Fitting a helical minibinder to an acyl dehydratase

This site on an acyl dehydratase from Sphingomonadales poses a problem of mixed chemistry. Its helices present aromatic and aliphatic side chains, which favor a nonpolar partner, while the neighboring loop and strand offer polar backbone groups. A binder must cover the first without stranding the second away from both water and hydrogen bonds. Every structure and effect described here is a prediction, and no binding measurements enter into it.

Target sequence: MDDILYFEDIEIGDSFAFGPLTVSREETIAFATEFDAQPFHLSDEAAATTHFATLSASGWHTTALFMKMFVTEMQKNPGRQAASLGAIGVDELRWLRPLRPDDTLRGTSEVIDKKASQSRPEMGIVRSKVTILNQDDQPVLTMIPIAMWRTRPV

Starting binder, 66 residues: SDDGGFSSARLMFFYLMIRAYIKAGNLQMARNTYESMQFFYDDDDDDDDDLYEKIVDLYDDAMAKN

The binder's first helix lays Met12, Phe13, Leu16 and Met17 against a target surface that includes Phe35, Trp60 and Met67. Its second helix follows the target loop from Ser84 to Ala87. Each variant makes one edit to the running best, initially the starting binder.

Per the model, binding after S36A moves downward. The binder's Ser36, in the second helix, hydrogen bonds to the backbone of target Leu85, whereas alanine only grazes that stretch. Removing the hydroxyl probably leaves a backbone group without a partner.

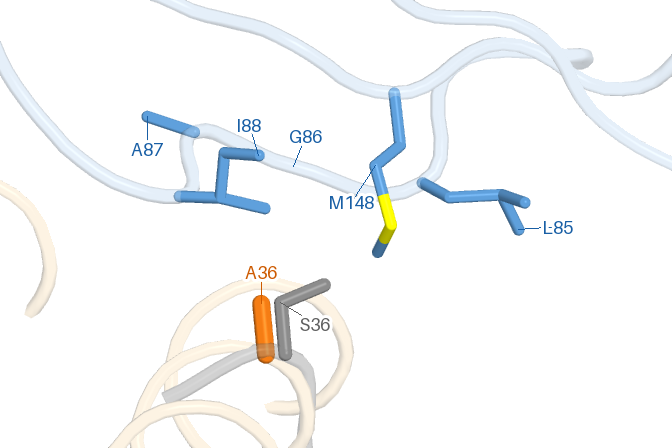
S36A, with the old side chain in gray, the new one in orange, and target residues including Leu85, Ala87 and Ile88 in blue. The close-ups each come from a single predicted structure, whose polar contacts are dashed; the text follows the consensus of the predictions, so the two can differ.

The A24R variant loses a great deal of predicted affinity. Ala24, late in the binder's first helix, hydrogen bonds through its backbone to target Gln75. With arginine, no reliable bound arrangement emerges, perhaps because so close an approach leaves little room for a long side chain.

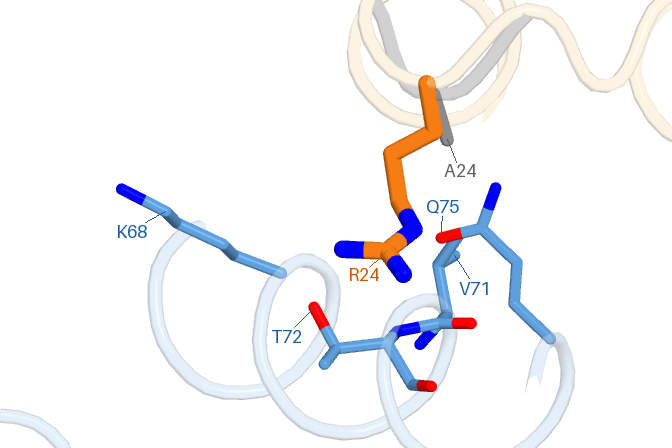
A24R laid onto the earlier design's pose, beside target Lys68, Val71, Thr72 and Gln75.

Upon T33W, the modelled complex forms about as readily. Thr33, in the binder's second helix, only brushes the target loop. Tryptophan rests against Gly86 and Ala87, and the binder's Ser36 shifts its hydrogen bond from Leu85 to Ala87. The bulk fits but brings no clear benefit, so Thr33 stays.

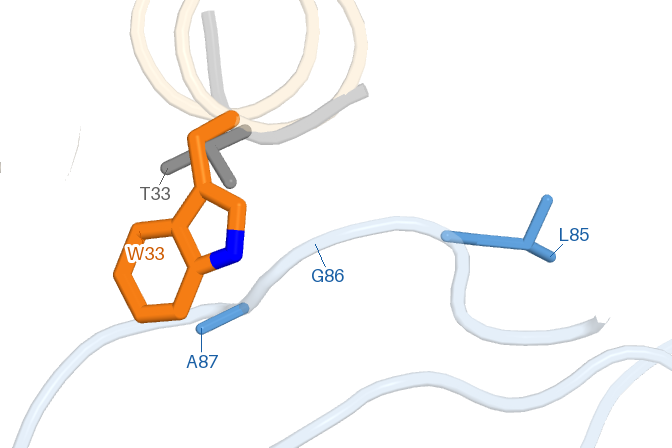
T33W beside target Leu85, Gly86 and Ala87.

The F6M variant seems, in the model, to bind about as strongly as the running best. Phe6 lies in a binder loop and skims target Val90, while methionine makes no lasting contact. There is apparently little to lose here.

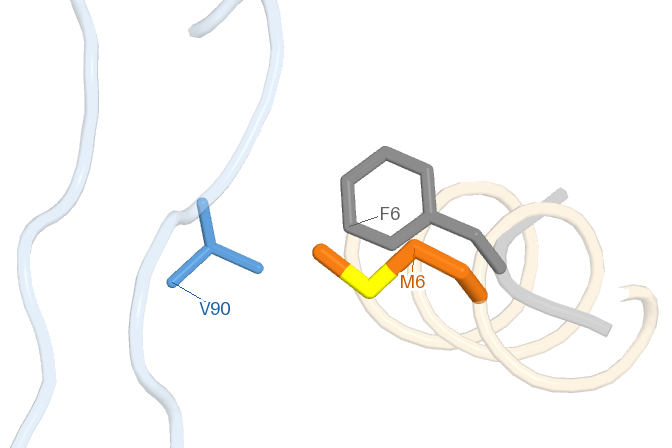
F6M near target Val90.

Swapping in A20N is predicted to leave a far weaker binder. Ala20, in the first helix, sits against target Met67, and with asparagine the model cannot place the binder with confidence. A larger, polar amide probably suits this close nonpolar contact poorly.

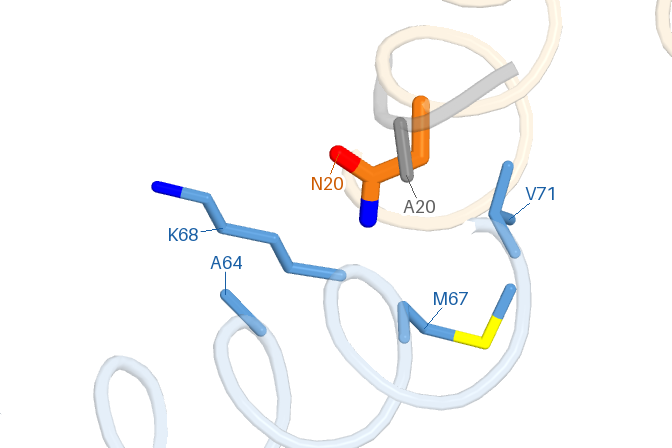
A20N with target Ala64, Met67, Lys68 and Val71.

After F6Y, computed binding moves neither up nor down. Like methionine, tyrosine gives up the binder's faint touch on target Val90 and finds no steady replacement. This loop position appears peripheral, and Phe6 remains.

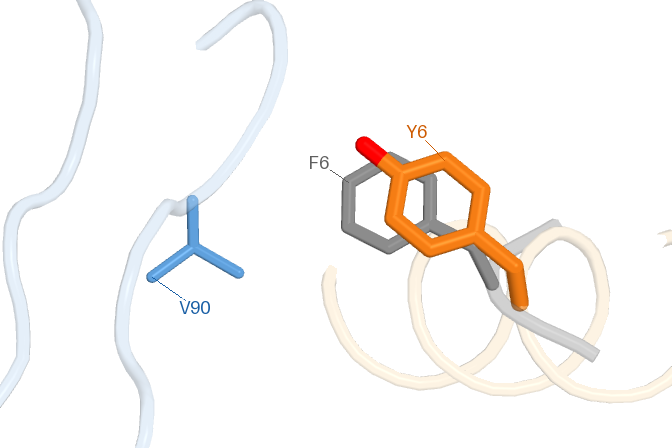
F6Y near target Val90.

The F14Y variant loses predicted affinity. Phe14, in the binder's first helix, lies on target Ala87 and Ile88. Tyrosine keeps Ile88 and hydrogen bonds to its backbone, but lets go of Ala87. A hydroxyl must shed water to enter an interface, and the new bond may not repay that cost.

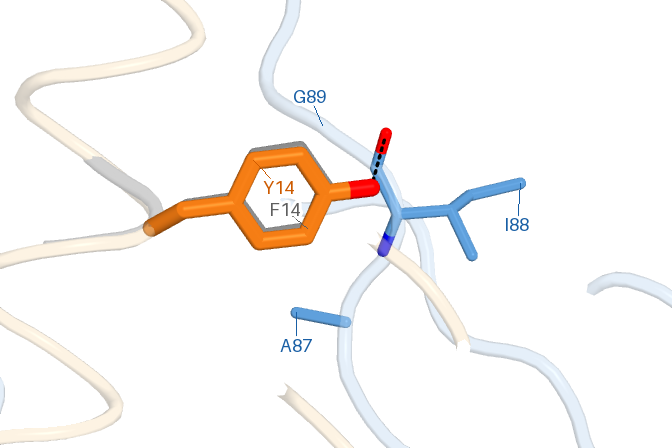
F14Y against target Ala87, Ile88 and Gly89.

With F40W, the complex is expected to form as readily as before. Phe40, in the binder's second helix, covers target Ile88 and Met148, while tryptophan holds only Ile88. The binder's Ser36 again trades Leu85 for Ala87. The larger ring offers no evident advantage and is not kept.

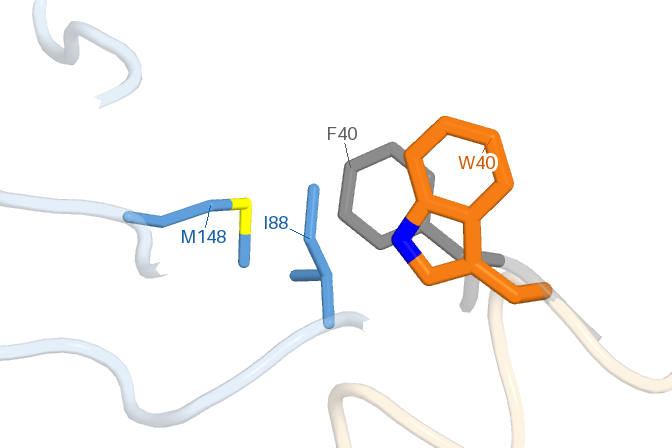
F40W with target Ile88 and Met148.

It seems from the prediction that M12F binds far less strongly than the running best. Met12, in the binder's first helix, contacts target Phe35 and Trp60. Phenylalanine keeps both and adds Phe31, but the binder's Leu16 loses Trp60. A rigid ring may disturb packing that flexible methionine permits, though the contacts alone do not explain so large a drop.

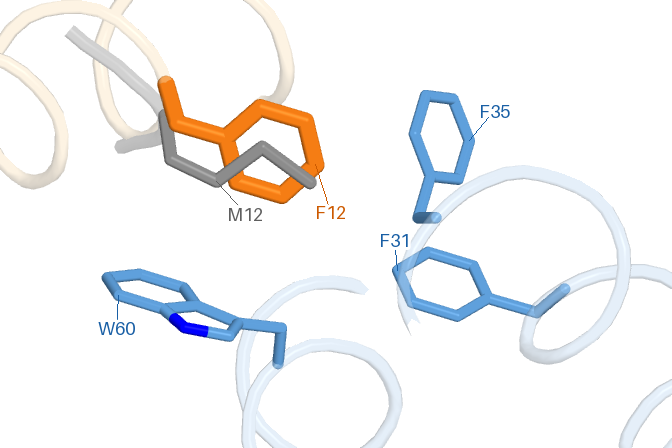
M12F among target Phe31, Phe35 and Trp60.

Swapping in A24Q leaves a much weaker binder in the model. As with arginine, no dependable pose replaces the one in which the binder's Ala24 bonds to target Gln75. Glutamine is neutral, so size is a likelier shared cause than charge.

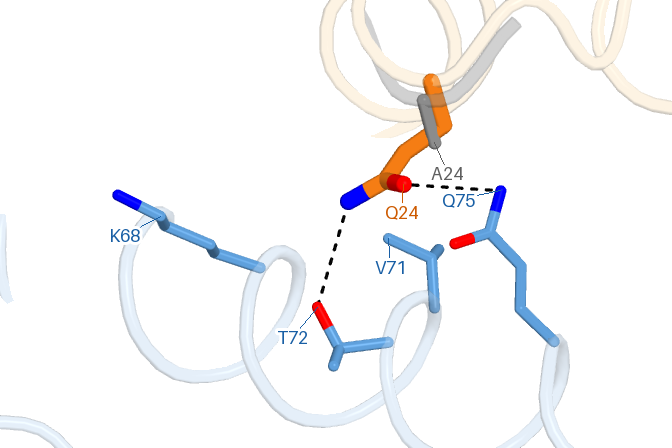
A24Q beside target Lys68, Val71, Thr72 and Gln75.

Per the model, binding after L16S falls steeply. Leu16, midway along the binder's first helix, nestles among target Phe31, Trp60, Ala64 and Met67. Serine yields no trustworthy complex, presumably because a small polar side chain cannot fill this oily pocket.

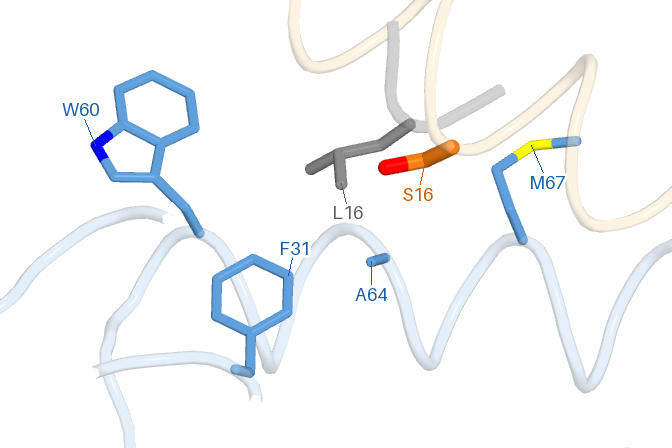
L16S with target Phe31, Trp60, Ala64 and Met67.

The T33N variant gains predicted affinity and becomes the running best. Where the binder's threonine only brushed the loop, asparagine lies against target Gly86 and hydrogen bonds to the Ala87 backbone. Elsewhere, the binder's Arg10 gains contact with Ile88, Leu16 reaches Thr63 and Asn26 bonds to Gln75, while Ser36 gives up its bond to Leu85. Since tryptophan added packing without benefit, the polar match to the backbone is the likelier source of the gain.

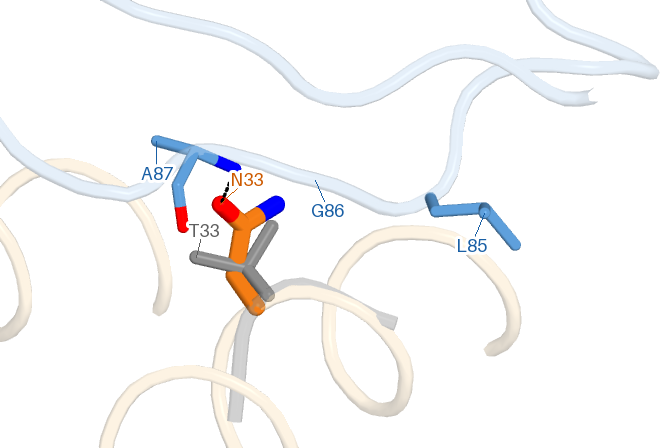
T33N beside target Leu85, Gly86 and Ala87.

Upon F14L, the predicted complex forms about as readily as with the new running best. The binder's leucine keeps target Ala87 but not Ile88. Its Arg10 moves from Ile88 to Gly89, Arg19 gains Phe35, and Leu16 loses Thr63. Taken with the tyrosine result, this suggests that position 14 prefers a nonpolar side chain but needs no ring. Phe14 stays.

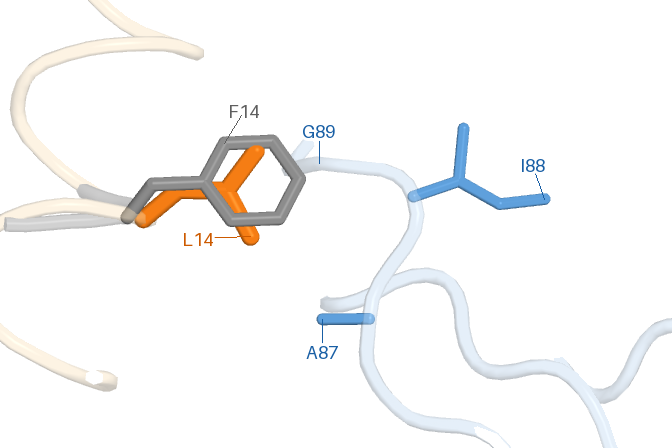
F14L against target Ala87, Ile88 and Gly89.

The F13W variant appears to match the running best in computed binding. Phe13, in the binder's first helix, spans target Met67, Gly89, Val90, Met143 and Pro145. Tryptophan retains Met67, Val90 and Pro145, and its broad ring may make up for the rest. It is not carried forward.

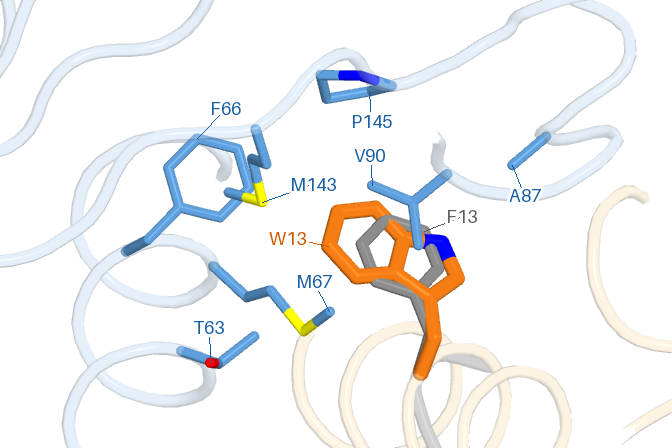
F13W among target residues including Met67, Val90, Met143 and Pro145.

Swapping in N33D is expected to leave an equally good binder. Aspartate preserves the hydrogen bond to the target's Ala87 backbone, though not the packing on Gly86. The binder gains contacts with Phe70 and Phe35 and loses others with Pro145, Thr63 and Gln75. Both side chains offer a short reach and an oxygen that can accept a hydrogen bond, which may be what counts. Asn33 is retained.

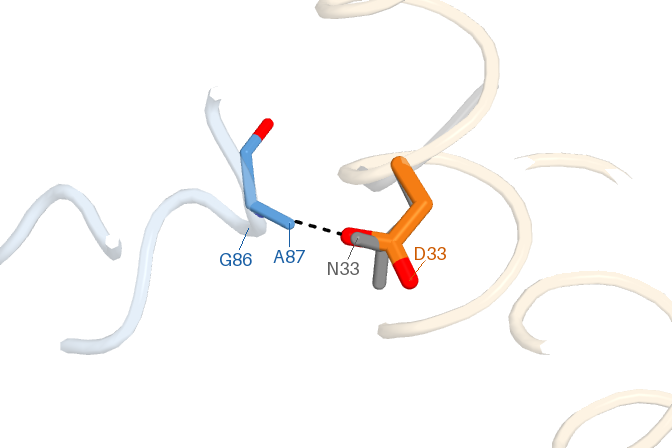
N33D beside target Gly86 and Ala87.

Modelled binding after F13L moves downward. Leucine keeps target Met67 and Val90 and picks up Trp60, but no longer reaches Gly89, Met143 or Pro145. The binder's Leu16 also loses Trp60 and Arg10 its packing on Ile88, while Lys54 gains Phe35. As tryptophan is tolerated, this pocket seems to need the breadth of an aromatic ring.

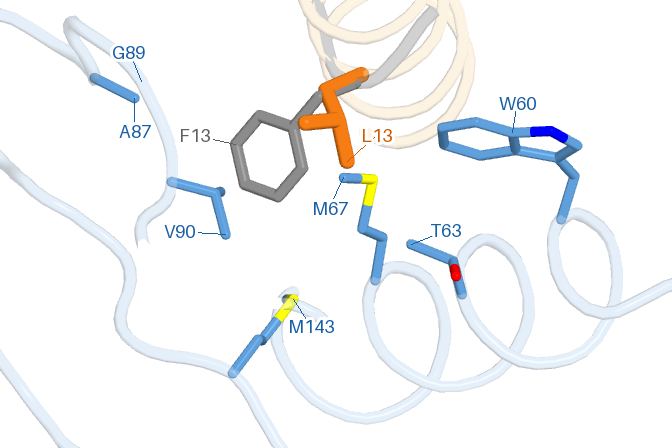
F13L among target residues including Trp60, Met67, Val90 and Met143.

The Y21W variant keeps its predicted affinity. Tyr21, in the binder's first helix, rests on target Val71 and Gln81 and hydrogen bonds to the latter. Tryptophan drops that bond but extends over Met74 and Gln75. Wider packing plausibly offsets the lost polar contact, and Tyr21 stays.

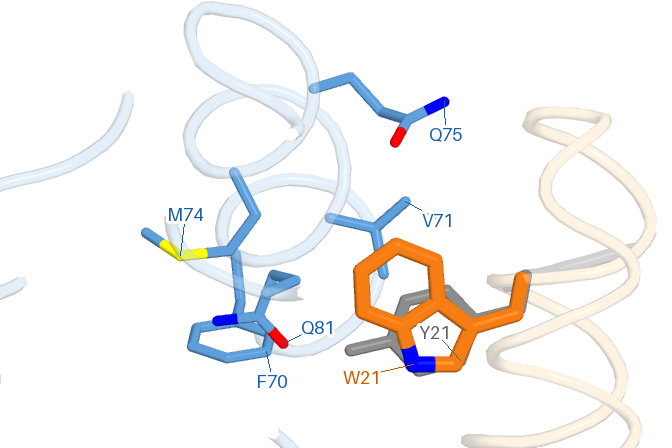
Y21W with target Val71, Met74, Gln75 and Gln81.

With F40L, the computed complex forms about as readily. Leucine covers target Ile88 just as phenylalanine does, while the binder's Arg19 gains Phe35 and Arg10 loses its packing on Ile88. Nonpolar side chains of quite different sizes seem to serve here, and Phe40 remains.

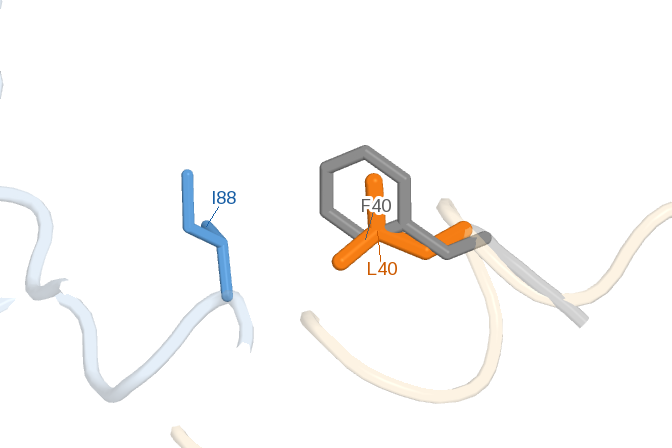
F40L against target Ile88.

It seems from the model that the M17W variant binds more strongly, and it becomes the running best. Met17, in the binder's first helix, contacts only target Met67 in the preceding design, whereas tryptophan reaches Phe66 and Phe70 as well. The binder's Phe13 takes over Thr63 from Leu16, Arg19 gains Phe35, and Asn26 loses its bond to Gln75. The indole probably fills aromatic-lined space that methionine leaves partly empty.

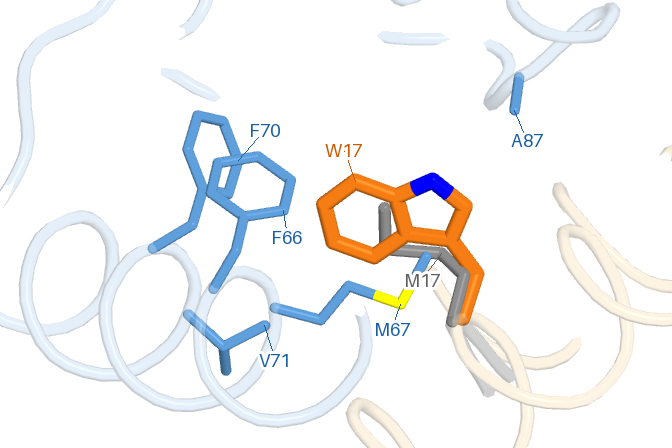
M17W among target residues including Phe66, Met67 and Phe70.

The best design overall is T33N+M17W. It is predicted to bind far better than the starting binder, with a confidently modelled interface.

Final sequence: SDDGGFSSARLMFFYLWIRAYIKAGNLQMARNNYESMQFFYDDDDDDDDDLYEKIVDLYDDAMAKN

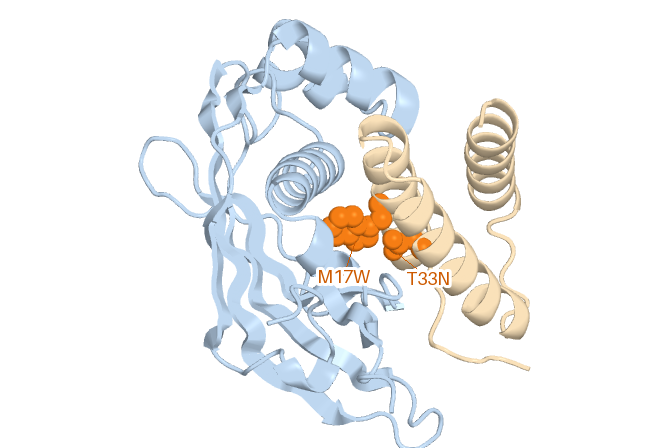
The whole final complex, with the target in pale blue, the binder in pale orange, and the side chains changed by T33N+M17W as orange spheres.

For this target, the predictions favor a nonpolar core on the binder's first helix, sized position by position. They favor methionine over phenylalanine at 12 against target Phe35 and Trp60, an aromatic ring at 13 toward Val90 and Pro145, leucine at 16 in the pocket by Phe31 and Trp60, and tryptophan at 17 against Phe66, Met67 and Phe70. Binder positions 20 and 24 do best as alanine. Along the target's loop, the predictions favor short hydrogen-bonding side chains, with asparagine or aspartate at binder position 33 and serine at 36. In the final design, both positions bond to the Ala87 backbone.

There is more freedom at binder position 6, and positions 14, 21 and 40 accept some alternative hydrophobic side chains. The changes to avoid are larger polar residues at 20 and 24, a small polar one at 16, phenylalanine at 12, leucine at 13, tyrosine at 14, and loss of the hydroxyl at 36.